Designing a nanobody against an Anaerocolumna molecular chaperone

The target, a molecular chaperone (possibly one domain of it) from unclassified Anaerocolumna: MEEKTLREQQMEALEELDNYLNRLLPAVKSIINELRGEKRADTDELFQAITNGINWTIEVLNRTMEIINESGDAIDKENINIAINKLSISIKEHDDLDKAMVLEKYILPFLSTLKSRIQIVTNIAI

The starting nanobody, numbered sequentially rather than by an antibody scheme: QVQLQESGGGLVQPGGSLRLSCAASGTSLKWSNLGWYRQAPGKERELVASIFPASSTSYAESVEGRFTISRDNVKNTLYLQMNSLKPEDTAMYYCRDEFDRSWGQGTQVTVSS

Every structure and binding effect here is predicted; nothing has been measured.

1. Q: Is predicted binding diminished when F52I and R101K are made in the starting nanobody, our first parent? A: Yes, it is diminished. In the parent, CDR2's Phe52 rests against the target's Tyr20, Asn52, Gly53 and Trp56, while CDR3's Arg101 forms salt bridges with the target's Glu34 and Asp42. The design has no reliable pose, so we cannot tell which substitution matters. Both are dropped.

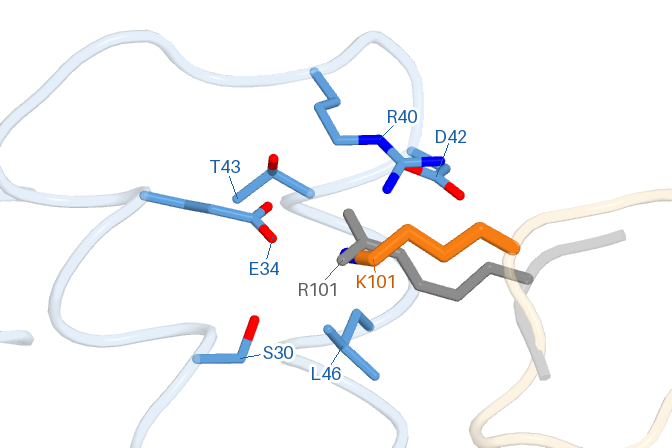
R101K overlaid on the parent's pose near Glu34, Arg40 and Asp42, with the old side chain gray, the new one orange and target residues blue. The close-ups each come from a single predicted structure, whose polar contacts are dashed; some don't hold up in repeat predictions, and the text doesn't count them.

2. Q: Claim: the design with F99Y and R101F binds better than the parent. Agree or disagree? A: Disagree; it is predicted to bind far worse. CDR3's Phe99 sits among the target's Tyr20, Arg23, Leu24, Ala27, Ala49 and Ile50. Tyrosine would bring a hydroxyl into this largely nonpolar pocket, and Phe101 cannot form salt bridges. Either could hurt, but no dependable pose emerges to check.

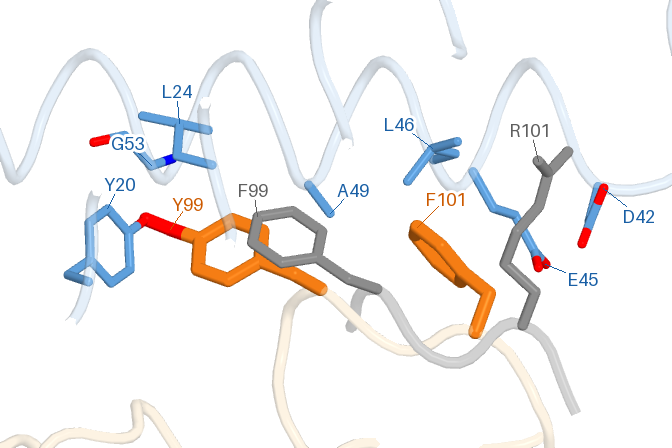
F99Y and R101F, with the target's Tyr20, Leu24, Asp42 and Leu46.

3. Q: What does N33S do to affinity for the target? A: It raises the predicted affinity. This CDR1 position touches the target's Tyr20 both before and after. Elsewhere, the binder's Arg96 gains a salt bridge to the target's Asp42, and Phe52 leaves the target's Gly53. The smaller serine may let the loops settle differently. This design becomes the parent.

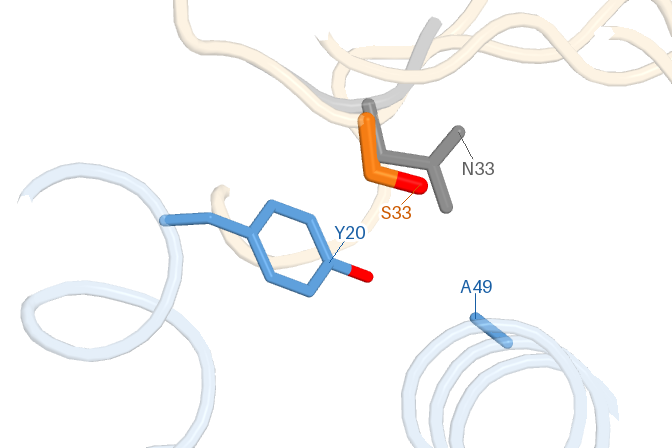
N33S, with the target's Tyr20 and Ala49.

4. Q: How does the R101M design bind compared with the parent? A: More weakly, by prediction. Methionine lies against the target's Asp42, Glu45 and Leu46 but gives up the bridges to Glu34 and Asp42. The binder's Ser32 also loses a hydrogen bond to the target's Arg23. Arginine's charge seems worth having here, even with the target's positive Arg40 nearby, and Arg101 stays.

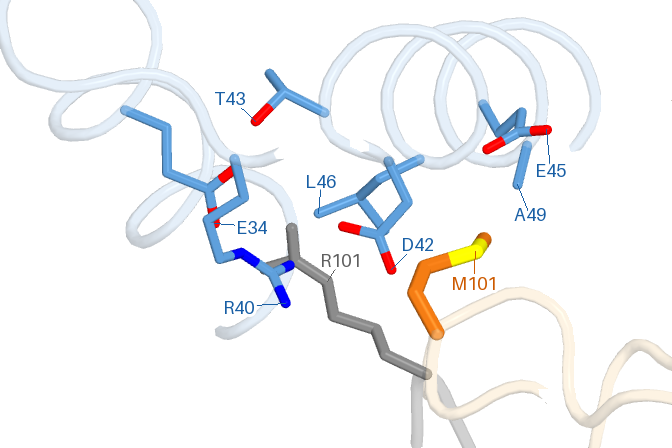
R101M, with the target's Glu34, Arg40, Asp42, Glu45 and Leu46.

5. Q: Which binds more strongly, the parent or the design with S28I and W31Y? A: The new design appears stronger in the model. In CDR1, Ser28 has no lasting contact, whereas Ile28 just grazes the target's Arg23. Tyr31 covers the target's Glu16 and Asn19, as tryptophan does. Such small differences do little to explain the gain. Both substitutions are carried forward.

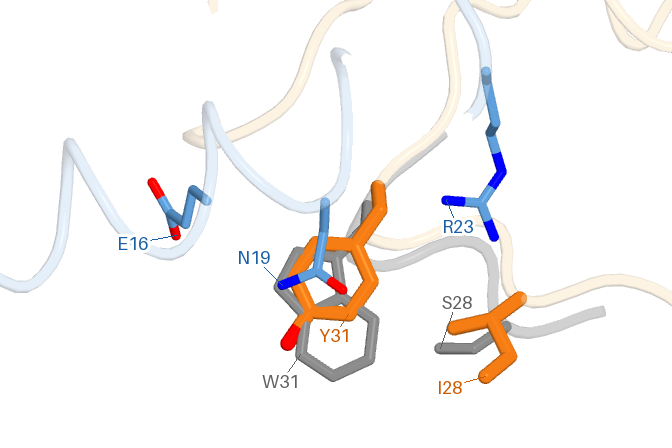
W31Y and S28I, with the target's Glu16, Asn19 and Arg23.

6. Q: With K30R and F52L, does the nanobody bind more tightly than the parent? A: Yes, it is predicted to. CDR1's Lys30 has no stable partner, but Arg30 bridges to the target's Glu16. Leu52 keeps contact with the target's Trp56 while giving up Tyr20 and Asn52, and the binder's Ser33 stops packing against Tyr20. The new bridge may outweigh the lost packing, though neither substitution is tested alone. Both are kept.

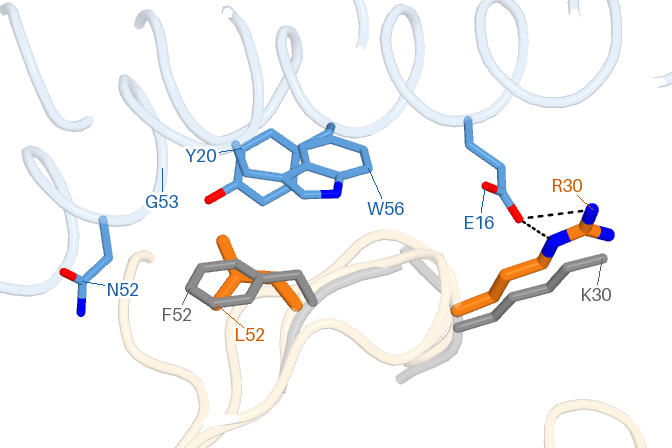
F52L and K30R, with the target's Glu16, Tyr20, Asn52 and Trp56.

7. Q: Is binding diminished in the design with P53A and F99Q? A: Yes, the predicted drop is large. CDR2's Pro53 nestles against the target's Tyr20 and Trp56, with a backbone hydrogen bond to the latter. Alanine is smaller and more flexible, while glutamine would put a polar amide in Phe99's pocket. Both are plausible causes, but the design cannot be placed with confidence.

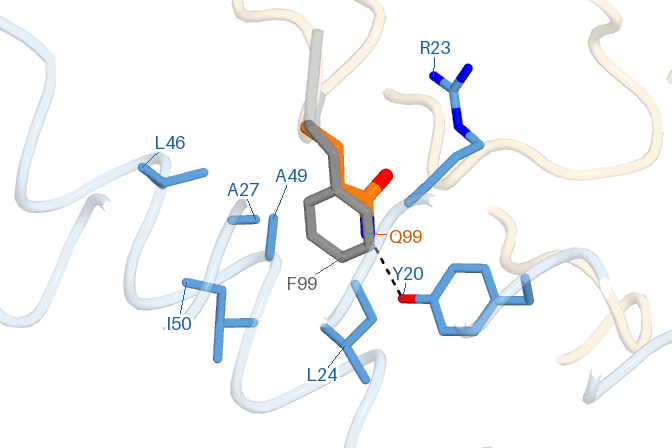
F99Q, with the target's Tyr20, Leu24, Ala27, Ala49 and Ile50.

8. Q: Claim: Y31L with E98Y makes a better binder than the parent. Agree or disagree? A: Disagree; predicted binding is much weaker. The parent's Tyr31 lies on the target's Glu16 and Asn19 and hydrogen-bonds to Arg23 through its backbone, while CDR3's Glu98 touches the target's Ala49. One position loses a ring and the other gains one. With no trustworthy pose, the cause stays open.

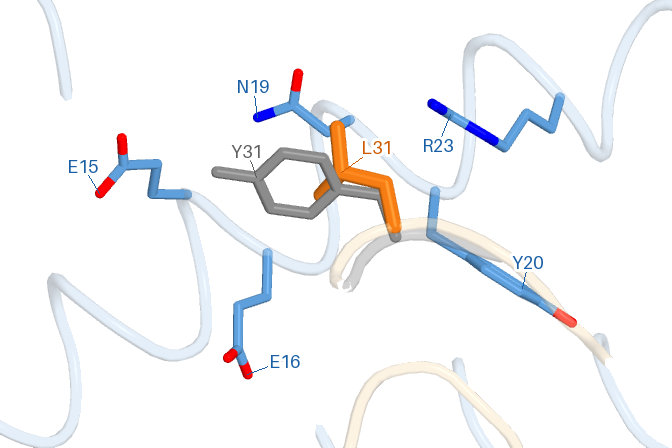
Y31L overlaid on the parent's pose, with the target's Glu16, Asn19 and Arg23.

9. Q: What do E98L and D100T together do to affinity? A: They raise it, according to the prediction. Leu98 touches the target's Ala49 as glutamate does, and neighbouring position 100 makes no sustained contact in either form. The binder's Arg96 gains a bridge to the target's Glu45. Removing two negative charges from CDR3 plausibly suits a surface bearing Asp42 and Glu45. This design is the new parent.

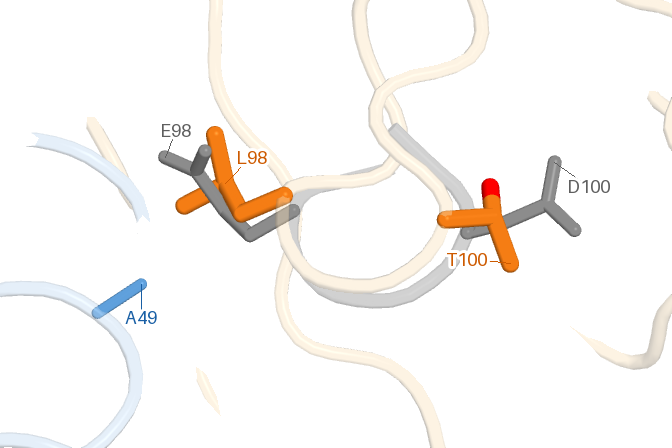
E98L and D100T, with the target's Ala49.

10. Q: How does the Y31R design bind compared with the parent? A: It is predicted to bind far more weakly. Arg31 keeps tyrosine's contacts with the target's Asn19 and Arg23, including the backbone hydrogen bond, but loses Glu16 instead of pairing with it. The binder's Leu52 also leaves the target's Trp56. A flat ring probably fits this helix surface better than a flexible positive side chain beside Arg23.

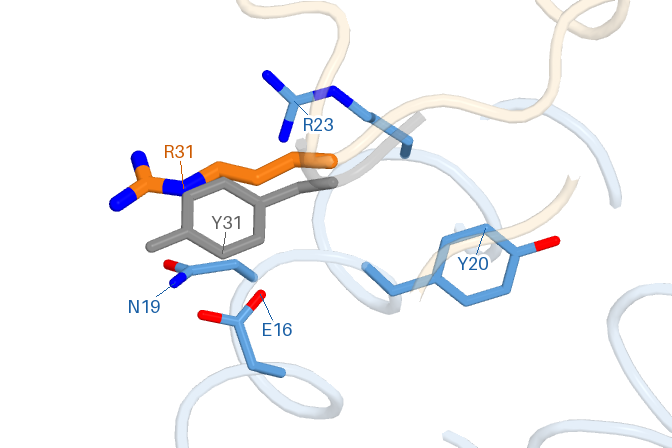
Y31R, with the target's Glu16, Asn19 and Arg23.

11. Q: Which binds more strongly, the parent or the design with I28L and F99L? A: Neither; their predicted binding is about equal. Leu28 preserves the backbone hydrogen bond that Ile28 now makes to the target's Arg23, and Leu99 touches the same pocket residues as phenylalanine. The binder's Leu52 picks up the target's Tyr20, while Leu98 loses Ala49. The pocket seems to accept a hydrophobic side chain without a ring, but the parent stays.

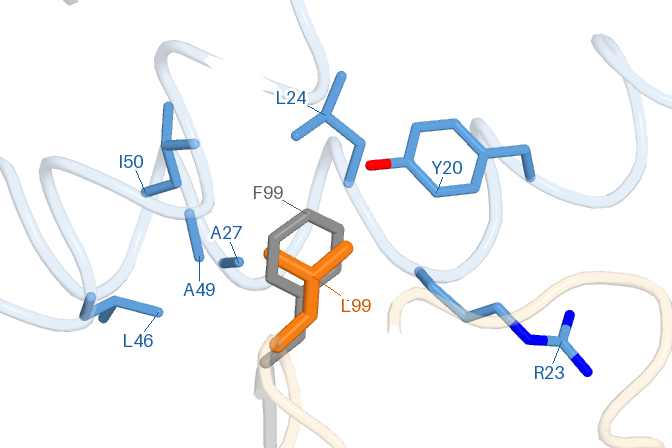
F99L, with the target's Tyr20, Leu24, Ala27, Ala49 and Ile50.

12. Q: Does the P53I design bind more tightly than the parent? A: No; predicted binding is far weaker. Ile53 still touches the target's Tyr20 and Trp56, but its backbone hydrogen bond moves from Trp56 to Asn52. The binder's Ser33 loses a hydrogen bond to the target's Tyr20, and Arg96 loses Glu45 and nears the like-charged Arg40. Proline's rigid ring may hold CDR2 in a shape on which the wider interface depends.

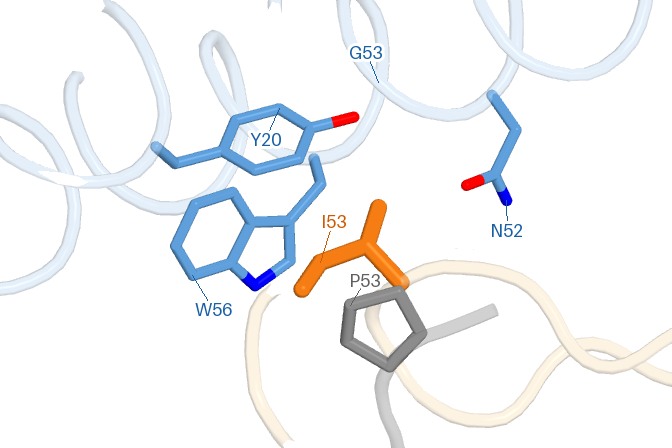
P53I, with the old binder overlaid on the new pose, near the target's Tyr20, Asn52 and Trp56.

13. Q: Is binding diminished in the design with P53M and A54L? A: Yes, greatly, in the prediction. Met53 also switches its backbone hydrogen bond to the target's Asn52. Leu54 presses against the target's Trp56, which Ala54 only brushes, but CDR1 pays: Ile28 loses its hydrogen bond to the target's Arg23, and Ser33 its bond to Tyr20. The resemblance to P53I points to the missing proline, though Leu54 may contribute.

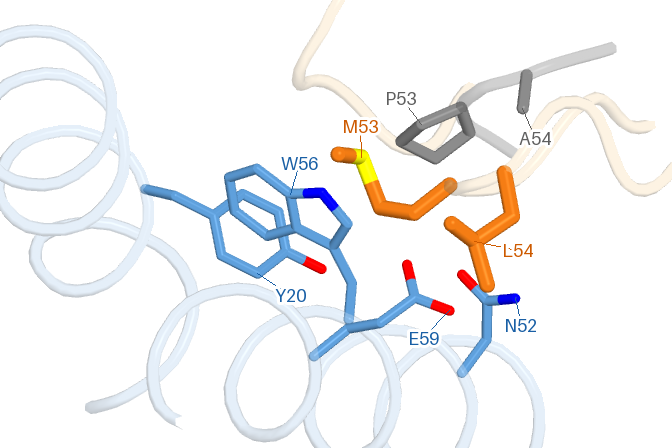
P53M and A54L, with the old binder overlaid on the new pose, near the target's Tyr20, Asn52 and Trp56.

14. Q: Claim: the L98D design binds better than the parent. Agree or disagree? A: Disagree; it is predicted to bind worse. Asp98 still touches the target's Ala49, but the binder's Arg45 replaces Arg96 as partner to the target's Glu45, and Ser33 loses its hydrogen bond to Tyr20. Together with design 9, this suggests that an acid suits this spot less well than leucine does.

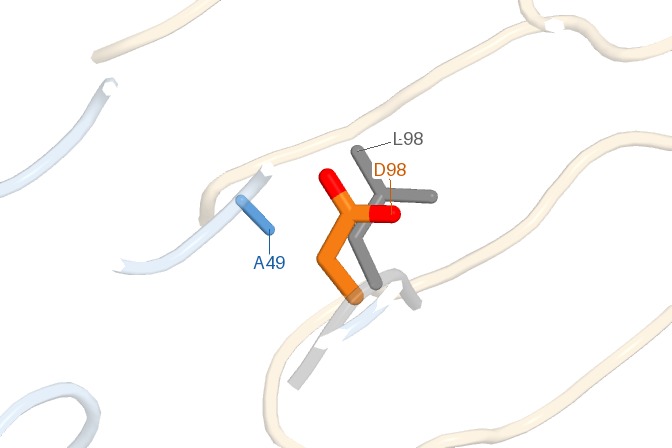
L98D, with the target's Ala49.

15. Q: What does S56R do to affinity? A: Nothing meaningful; predicted affinity holds steady. CDR2's Ser56 only skims the target's Trp56, whereas Arg56 forms a salt bridge with the target's Glu59. A bridge at the rim may gain too little to repay displacing water and restraining a long side chain. The substitution is not kept.

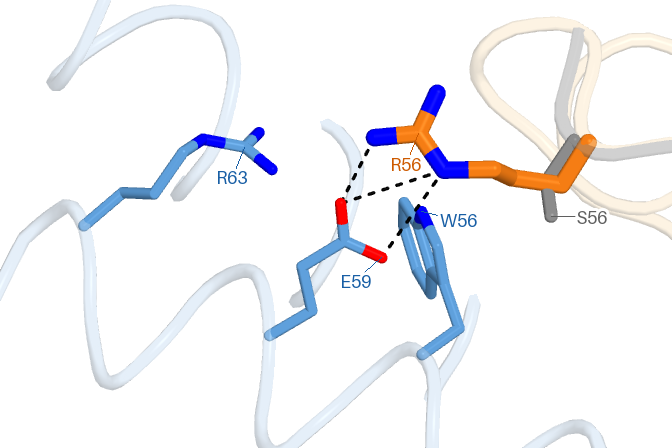
S56R, with the target's Trp56, Glu59 and Arg63.

16. Q: How does the design with S32E and L52Y bind compared with the parent? A: Far more weakly, by prediction. CDR1's Glu32 turns serine's hydrogen bond with the target's Arg23 into a salt bridge, but the binder's Ile28 and Tyr31 lose their backbone bonds to that arginine. Tyr52 leaves the target's Trp56 for Gln48, Ala49 and Asn52. The larger side chains appear to shift the binder, though their effects cannot be separated.

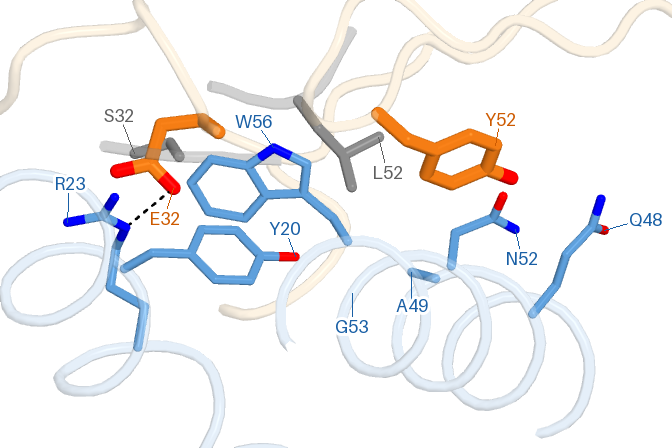
L52Y and S32E, with the target's Arg23, Gln48, Ala49, Asn52 and Trp56.

The best overall is design 9, which carries S28I, K30R, W31Y, N33S, F52L, E98L and D100T. Its interface is modelled with confidence, and it is predicted to bind far better than the starting nanobody.

Its sequence: QVQLQESGGGLVQPGGSLRLSCAASGTILRYSSLGWYRQAPGKERELVASILPASSTSYAESVEGRFTISRDNVKNTLYLQMNSLKPEDTAMYYCRDLFTRSWGQGTQVTVSS

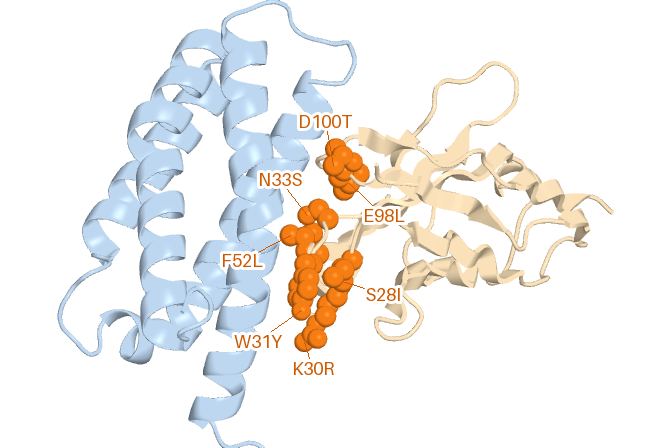
The final complex, with the target pale blue, the binder pale orange and side chains that differ from the start as orange spheres.

For this target, the predictions favor a hydrophobic side chain at binder position 99, phenylalanine or apparently leucine, in the pocket lined by the target's Tyr20, Leu24, Ala27, Ala49 and Ile50. They favor Pro53 against the target's Tyr20 and Trp56, with Leu52 alongside, and Leu98 over Ala49. In CDR1, they favor an aromatic residue at 31 and serine at 33; in the best design, Ser32 and the backbones of residues 28 and 31 hold the target's Arg23. Arginines meet the target's acids on either side: Arg30 pairs with Glu12 and Glu16, Arg96 with Asp42 and Glu45, and Arg101 with Glu34 and Asp42.

The predictions argue against replacing Pro53, removing the charge at 101, or putting arginine at 31 or an acid at 98. Polar groups at 99 and larger residues at 32 and 52 also look risky, though these appear only in paired substitutions. An added salt bridge does not by itself promise better predicted binding, especially when existing contacts are lost along the way.